# Substitutions in a nanobody against a bacterial CRISPR-associated protein

The target is a bacterial CRISPR-associated protein: MKLFLFFSHKLTDEQIIDAKNSLKISEFVNLPSDLQANFSQVPAEFGENELLNYAKSFFEYLDKNAKSEDFALIQGDFGLTFLLVKFCLENDITPLYATTKRDVVINENGLKTSIFKHVKFRKYVI

The starting nanobody, numbered sequentially along its chain: QVQLVESGGGLVQAGGSLRLSCAASRYTFIFVDMAWFRRAPGKEREFVAAIRLRDGSTYYADSVKGRFTISRDHAKNTVSLQMNSLRPEDTAVYYCAIGRFRAPPTLPESYRYWGQGTRVTVSA

Folding the sequences together gives this model.
Amino acid sequence: MKLFLFFSHKLTDEQIIDAKNSLKISEFVNLPSDLQANFSQVPAEFGENELLNYAKSFFEYLDKNAKSEDFALIQGDFGLTFLLVKFCLENDITPLYATTKRDVVINENGLKTSIFKHVKFRKYVI
Amino acid sequence: QVQLVESGGGLVQAGGSLRLSCAASRYTFIFVDMAWFRRAPGKEREFVAAIRLRDGSTYYADSVKGRFTISRDHAKNTVSLQMNSLRPEDTAVYYCAIGRFRAPPTLPESYRYWGQGTRVTVSA
């Protein structure tokens, strides 16, 4: 089964291990560079019709490359995320997001910083 | 559970018209394709018509092109098949289906959910 990455960060080693163990993922699929750029840079001035048109290239990508029972990790602009999640649910692709726990640590310079530890992949539910 | 319910079948004389409807449950579907297939006695299911709900694109089997029209009523989450100039060879059970039609949209394997069917009989 494939995990399609609609995600602007690299997966951590812990996330990769969890995806393989709990979801039986055998292949991680990055977006092509043009789609990745568009996913990460949704124009703030877009209205609803413009956003729906913007989403069409992602729908076409999933139509061509995803099979039923594949997974999609979707974390980005709230509007585009909602459209992709609805598309996935309607088309038997399992949409997910990663949950994390915030830890506060003191770095080697004595400064307080937050790190976010992976907990699990959670399904978008309806 | 996605359920599809067909209606509008019946008995009609050759040259007549019928309008079939298909109602879908659970979602107001946007990002799927809907299709009509039919099965005549002693034959395999054959493709009739499909519509992509996202953009309204339509596709028809050659045997029905120009006589049948597939359309949607978005407000009622329904898809309809207007069947005009009916012929005895149009006699079949008509099934509504939901899936993603990839090229070609004629393959039953591309469709995930199926209705129970509505019977259409065209008398000579």

All structures and binding effects described here are predicted by computation, and none has been measured in a laboratory.

1. What does leucine in place of Arg102, in the binder's CDR3 loop, do? Result: the design ranks about level with the start, which remains the incumbent, or best design so far. Arginine lies against target Asp63 and hydrogen-bonds to the backbones of Asp63 and Ala66. Leucine gives up those bonds and rests against target Glu60 and Asp63. Nearby, binder Phe101 gains contact with target Phe87 while binder Arg100 leaves target Asn91, so the gains and losses may cancel.

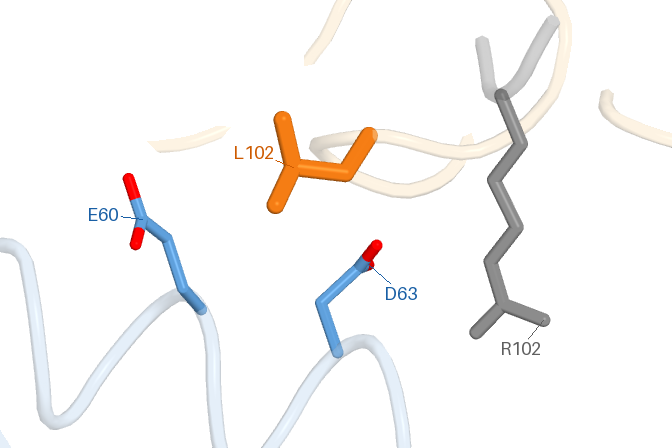
Leucine (orange) in place of Arg102 (gray), with target Glu60 and Asp63 (blue) and the old binder laid onto the new pose. The close-ups each come from a single predicted structure, whose polar contacts are dashed; only those that persist from model to model count as bonds in the text.

2. How does alanine in place of Thr28, in CDR1, fare? Result: it ranks lower than the incumbent. Threonine hydrogen-bonds through its backbone to Lys86, on a target helix. Alanine has the same backbone atoms, but this design cannot be placed reliably on the target, so the contacts offer no explanation.

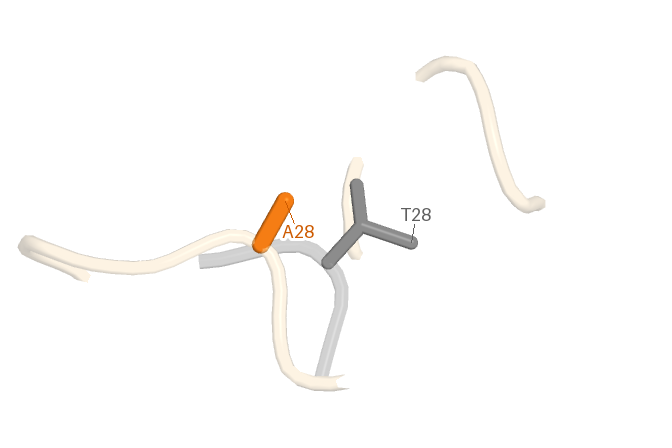
Alanine in place of binder Thr28, with no target residue near enough to draw.

3. What about phenylalanine in place of Arg54, in CDR2, together with leucine in place of Arg102? Result: the design ranks higher and becomes the incumbent. Position 54 trades a salt bridge with target Asp63 for contact with Leu52 and Lys56 on the target. Leu102 lies against target Glu60, without the arginine's hydrogen bonds. Since leucine alone makes little difference, the gain probably comes from adding Phe54, whose ring suits a leucine and the hydrocarbon stem of a lysine.

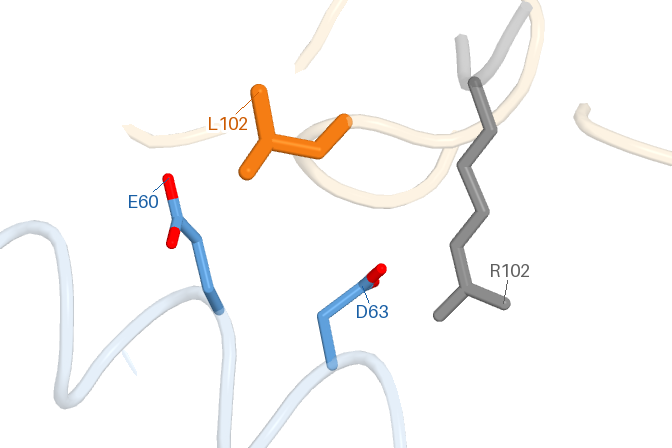
Leucine in place of Arg102 beside target Glu60 and Asp63, with the old binder superimposed on the new pose.

4. Does tyrosine in place of Phe31, in CDR1, change anything? Result: the ranking is essentially unchanged, and the incumbent keeps phenylalanine. Either ring sits among target Phe59, Lys86, Phe87 and Glu90, spanning two helices, while the backbone hydrogen-bonds to Glu90 and Asn91. The extra hydroxyl seems to be tolerated without finding a partner.

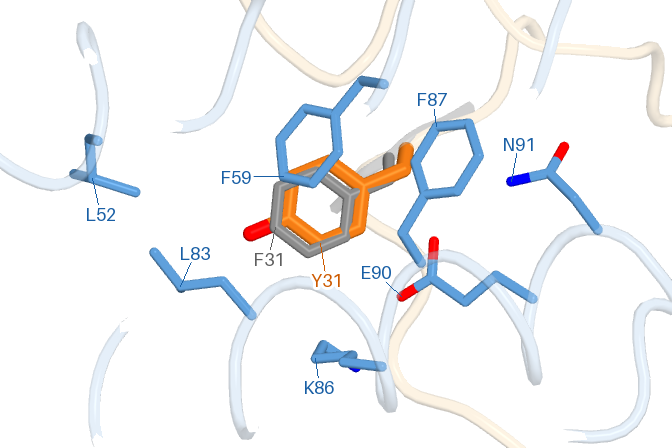
Tyrosine in place of Phe31, among target residues including Phe59, Lys86, Phe87 and Glu90.

5. What follows from threonine in place of Val32, also in CDR1? Result: the substitution is expected to hurt. Valine sits against target Glu90, whereas threonine only grazes Glu90 and Asn91, and binder Tyr27 loses its own contact with Glu90. The two side chains are similar in shape, which suggests that a methyl serves this spot better than a polar hydroxyl.

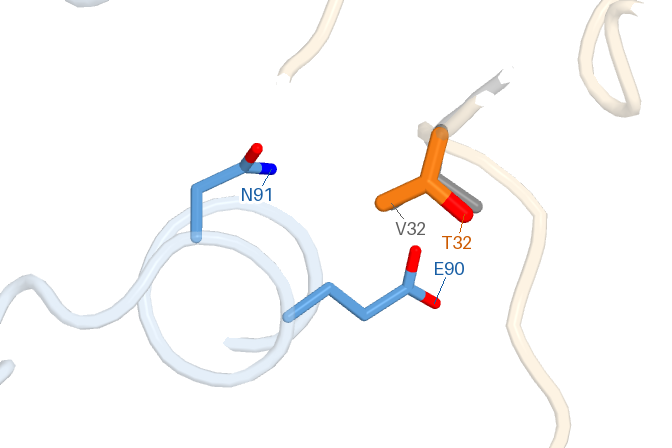
Threonine in place of Val32, with target Glu90 and Asn91.

6. How does arginine in place of Tyr27, in CDR1, compare? Result: it ranks far lower. Tyrosine lies across target Leu89 and Glu90 on the helix and Ile126 in a loop, while arginine merely brushes Ile126. A broad aromatic ring probably covers this largely nonpolar patch better than a flexible, charged chain.

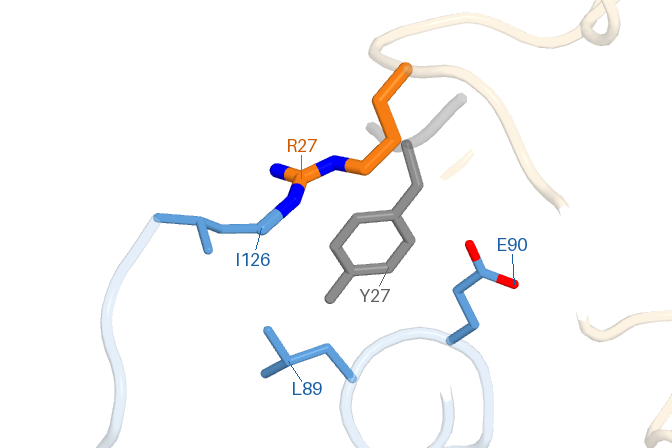
Arginine in place of Tyr27, with target Leu89, Glu90 and Ile126.

7. Is serine in place of Ile30, in CDR1, likely to help or hurt? Result: it is expected to help, and it joins the incumbent. Serine loses the isoleucine's contact with target Lys86 but keeps the backbone hydrogen bond to Glu90. Elsewhere, binder Phe54 reaches target Phe59, and binder Phe101 reaches target Glu60 and Asp63. The smaller residue may let these rings settle closer to the target.

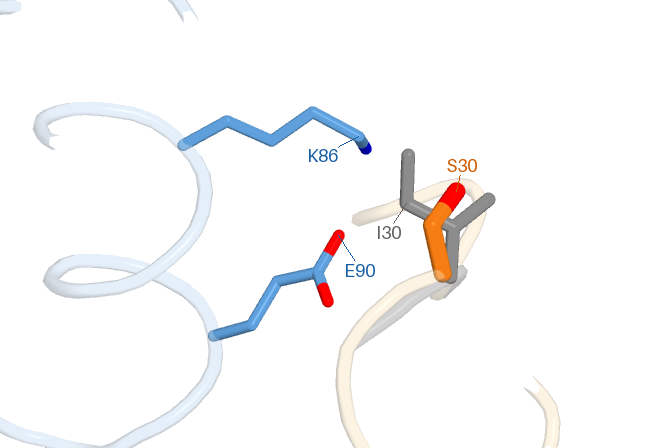
Serine in place of Ile30, with target Lys86 and Glu90.

8. What happens in CDR1 with valine in place of Arg26 and tyrosine in place of Thr28? Result: the pair ranks far below the incumbent. Arg26 has a glancing contact with target Ile126, and valine has no lasting one. Tyr28 keeps the backbone hydrogen bond to target Lys86, while binder Phe101 loses target Glu60 and Asp63. A change in loop shape might shift the binder, but neither substitution can be blamed individually.

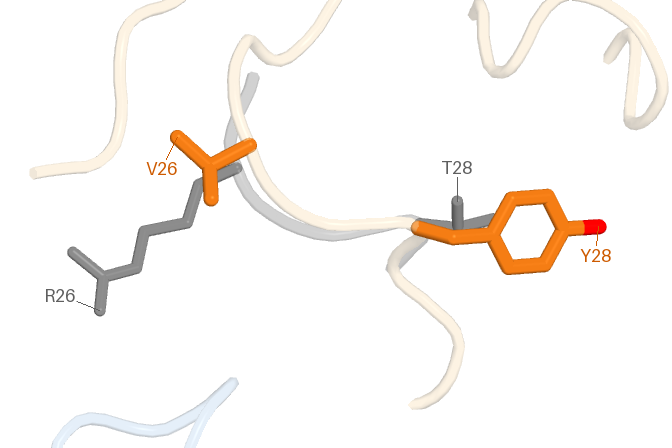
Valine in place of Arg26 and tyrosine in place of Thr28, with no target residue close enough to show.

9. How does CDR3 respond to proline in place of Phe101 and lysine in place of Arg112? Result: together they are expected to hurt greatly. Phe101 lies against target Phe59, Glu60, Asp63 and Phe87, and its backbone hydrogen-bonds to Asn91. Arg112 touches target Asn91, forms a salt bridge with Asp92 and hydrogen-bonds to the backbone of Glu90. Proline lacks both the aromatic ring and a backbone NH, and lysine keeps the charge without arginine's branched hydrogen-bonding group. Either could matter, but the new design's placement is too uncertain to say which contacts survive.

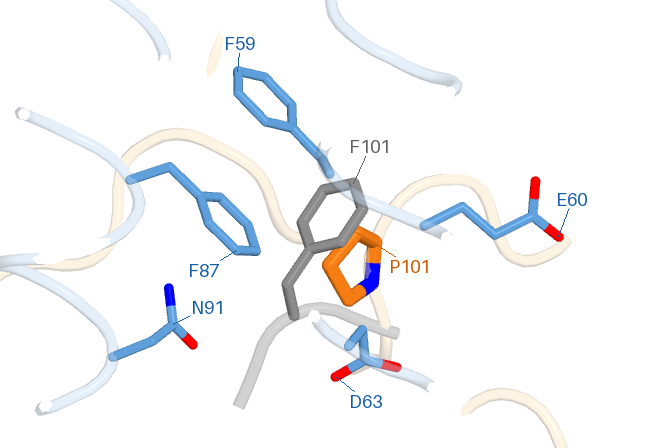
Proline in place of Phe101, with target Phe59, Glu60, Asp63, Phe87 and Asn91.

10. Where does methionine in place of Tyr111, in CDR3, land? Result: it ranks lower. Neither residue keeps a lasting contact with the target, although binder Phe101 loses touch with target Glu60. Tyrosine may support the shape of CDR3, but direct contacts do not explain the outcome.

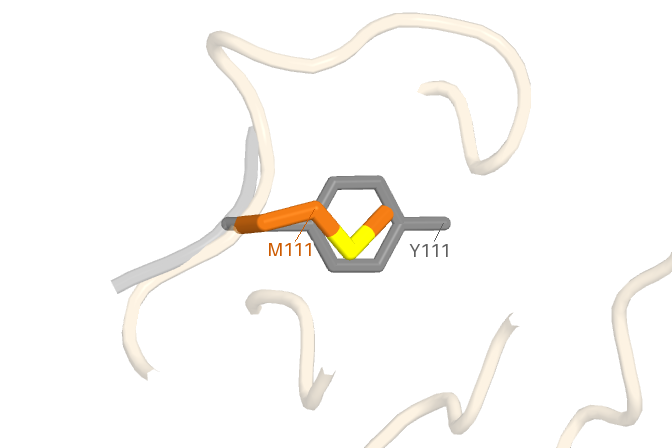
Methionine in place of binder Tyr111, with no target residue near enough to draw.

11. What is the effect of alanine in place of Val32? Result: the design ranks far lower. Alanine hardly reaches target Glu90, where valine rests. Binder Phe31 and Phe54 both lose target Leu52, and binder Phe101 loses target Glu60. Taken with the threonine design, this suggests that position 32 needs nonpolar bulk, perhaps to hold the surrounding rings in position.

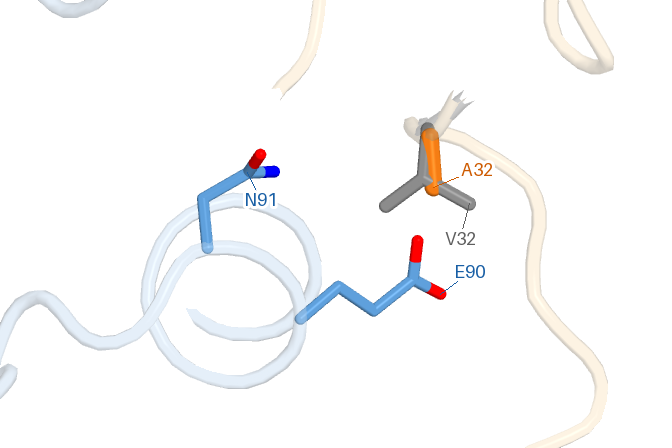
Alanine in place of Val32, with target Glu90 and Asn91.

12. What does serine in place of Phe31 bring? Result: it is expected to hurt severely. In the incumbent, Phe31 nestles among target Leu52, Phe59, Lys86, Phe87 and Glu90, with backbone hydrogen bonds to Glu90 and Asn91. The serine design has no dependable modelled position on the target. Because tyrosine is tolerated here, the loss of the large ring is the likely cause.

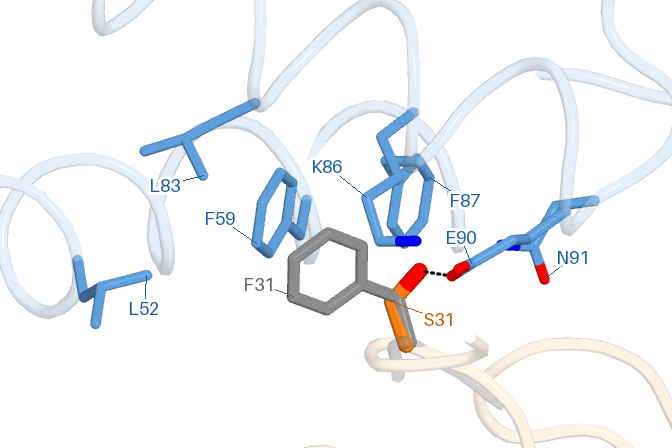
Serine in place of Phe31, among target residues including Leu52, Phe59, Phe87 and Glu90.

13. How does threonine in place of Asp33, in CDR1, fare? Result: the design ranks far higher and takes over as incumbent. Neither residue contacts the target consistently. Binder Leu102 moves from target Glu60 to Asp63, touching it and forming a backbone hydrogen bond with it. Removing a negative charge may suit this acid-rich site, or may alter how the loops sit, but the contacts alone do not account for so large a gain.

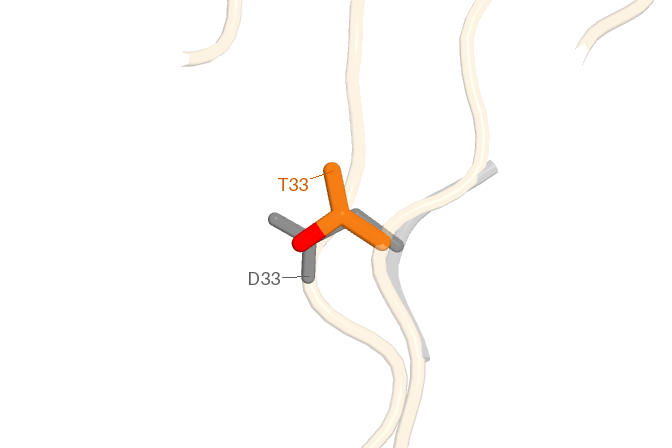
Threonine in place of binder Asp33, with no target residue close enough to show.

14. Does phenylalanine in place of Tyr113, in CDR3, make a difference? Result: it ranks lower than the incumbent. Tyrosine hydrogen-bonds to Asp92 in a target loop, and phenylalanine, lacking the hydroxyl, makes no persistent contact. Binder Tyr27 gains a hydrogen bond to target Glu90, but binder Tyr27, Val32 and Arg112 lose contact with target Leu89, Glu90 and Asn91, respectively. The hydroxyl appears to secure this edge of the interface.

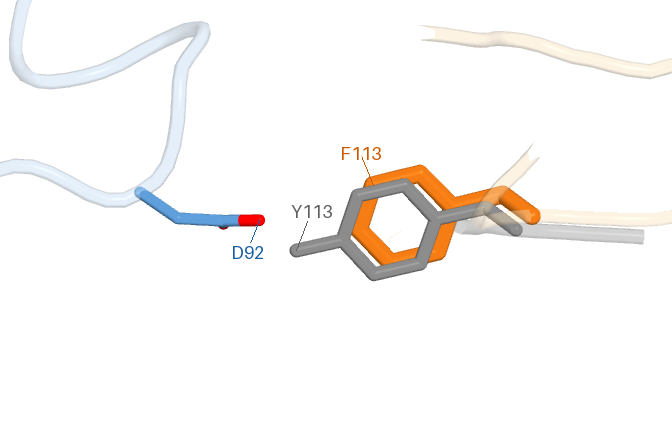
Phenylalanine in place of Tyr113, with target Asp92.

15. What about glutamine in place of Arg112? Result: this substitution is expected to hurt. Glutamine only skims target Asp92, giving up the salt bridge there, the contact with Asn91 and the hydrogen bond to the backbone of Glu90. Binder Tyr27 also loses target Leu89. A shorter, neutral side chain apparently cannot replace arginine's reach and charge.

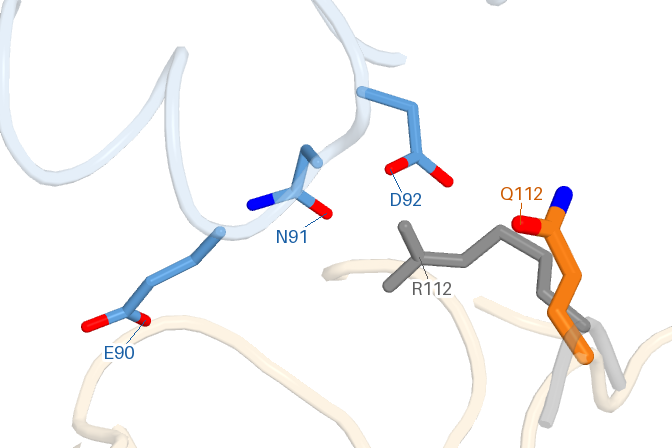
Glutamine in place of Arg112, with target Glu90, Asn91 and Asp92.

16. What happens with arginine in place of Leu102, restoring the starting residue? Result: the design ranks lower. Both residues touch target Asp63 and make a backbone hydrogen bond to it. Arginine adds a salt bridge with target Glu60 but brings its positive charge close to target Lys56. Binder Tyr27 and Arg112 also lose target Leu89 and Asn91, respectively. These costs may outweigh the bridge, although the tie in design 1 suggests that the preference for leucine depends on the rest of the binder.

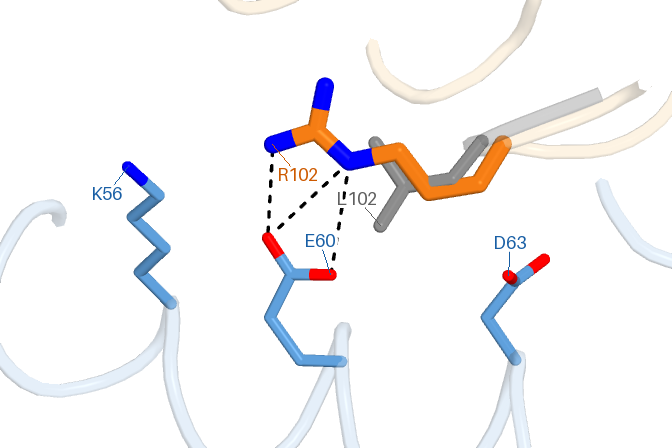
Arginine in place of Leu102, with target Lys56, Glu60 and Asp63.

17. How does valine in place of Phe101 compare? Result: it ranks far lower. Valine keeps the contact with target Phe87 and the backbone hydrogen bond to Asn91, but falls short of Phe59, Glu60 and Asp63. Binder Leu102 loses its hydrogen bond to target Asp63, and binder Arg112 leaves target Asn91. Binder Tyr27 exchanges its contact with target Leu89 for hydrogen bonds to Lys86 and Glu90. Spanning both target helices seems to take a full ring.

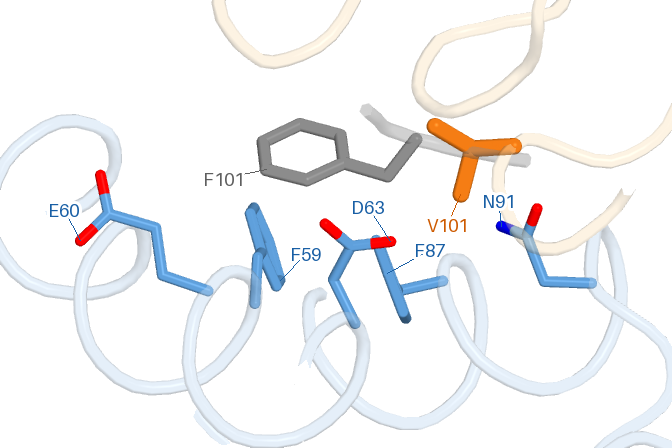
Valine in place of Phe101, with target Phe59, Glu60, Asp63, Phe87 and Asn91.

18. What comes of tyrosine in place of Phe101 together with arginine in place of Leu102? Result: the pair is expected to hurt, and the incumbent stands. Tyr101 keeps the phenylalanine's contacts and adds a hydrogen bond to target Glu60. Arg102 forms a salt bridge with Glu60 and still touches target Asp63, but loses the backbone hydrogen bond there. Binder Phe31 and Phe54 leave target Leu52, and binder Tyr27 makes the same exchange as in design 17. Arginine alone already ranks lower, so the drop cannot be assigned to tyrosine.

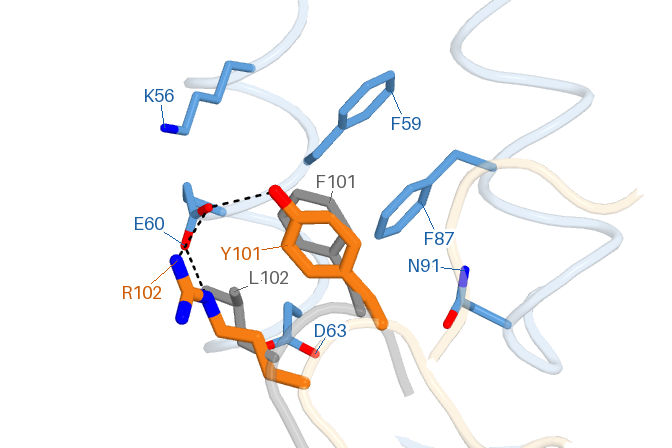
Tyrosine in place of Phe101 and arginine in place of Leu102, with target Lys56, Phe59, Glu60, Asp63, Phe87 and Asn91.

The best of the series is design 13, which carries serine in place of Ile30, threonine in place of Asp33, phenylalanine in place of Arg54 and leucine in place of Arg102. It ranks far higher than the start, and its interface is predicted with confidence.

Its sequence is: QVQLVESGGGLVQAGGSLRLSCAASRYTFSFVTMAWFRRAPGKEREFVAAIRLFDGSTYYADSVKGRFTISRDHAKNTVSLQMNSLRPEDTAVYYCAIGRFLAPPTLPESYRYWGQGTRVTVSA

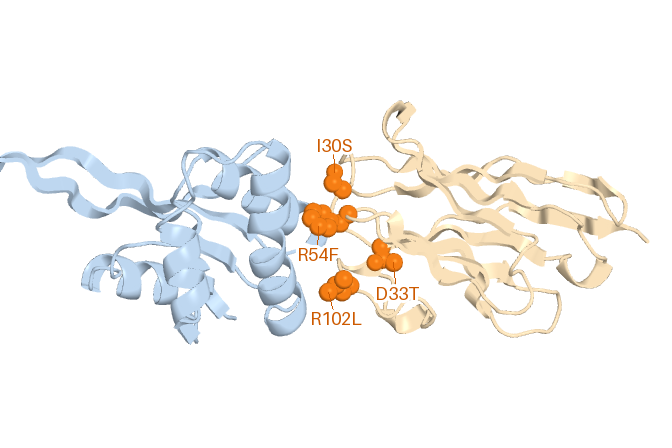
The whole final complex, with the target pale blue, the binder pale orange and the side chains that differ from the start as orange spheres.

Against this target, the predictions favor aromatic rings over the helical surface around target Leu52, Phe59 and Phe87. Binder Phe31 and Phe101 span the two helices, with Phe54 alongside, and binder Tyr27 covers target Leu89 and Ile126. Tyrosine is an acceptable alternative at binder position 31.

They also favor a set of polar anchors. The binder backbone at positions 28, 30, 31 and 101 hydrogen-bonds along target Lys86, Glu90 and Asn91, while target Asp92 is best served by arginine at binder position 112 and a tyrosine hydroxyl at 113. In supporting roles, the preferred binder residues are Thr28, a small serine at 30, nonpolar Val32, neutral threonine at 33, Tyr111 and, in this setting, Leu102. Positions 33 and 111 matter even without lasting target contact.

The changes to avoid in the binder are small side chains at 31 or 101, arginine at 27, a smaller or more polar residue at 32, aspartate at 33, and removal of the groups that engage target Asp92. An added salt bridge is no guarantee of stronger predicted binding: at binder positions 54 and 102, the highest-ranked design uses nonpolar side chains where arginine can form one.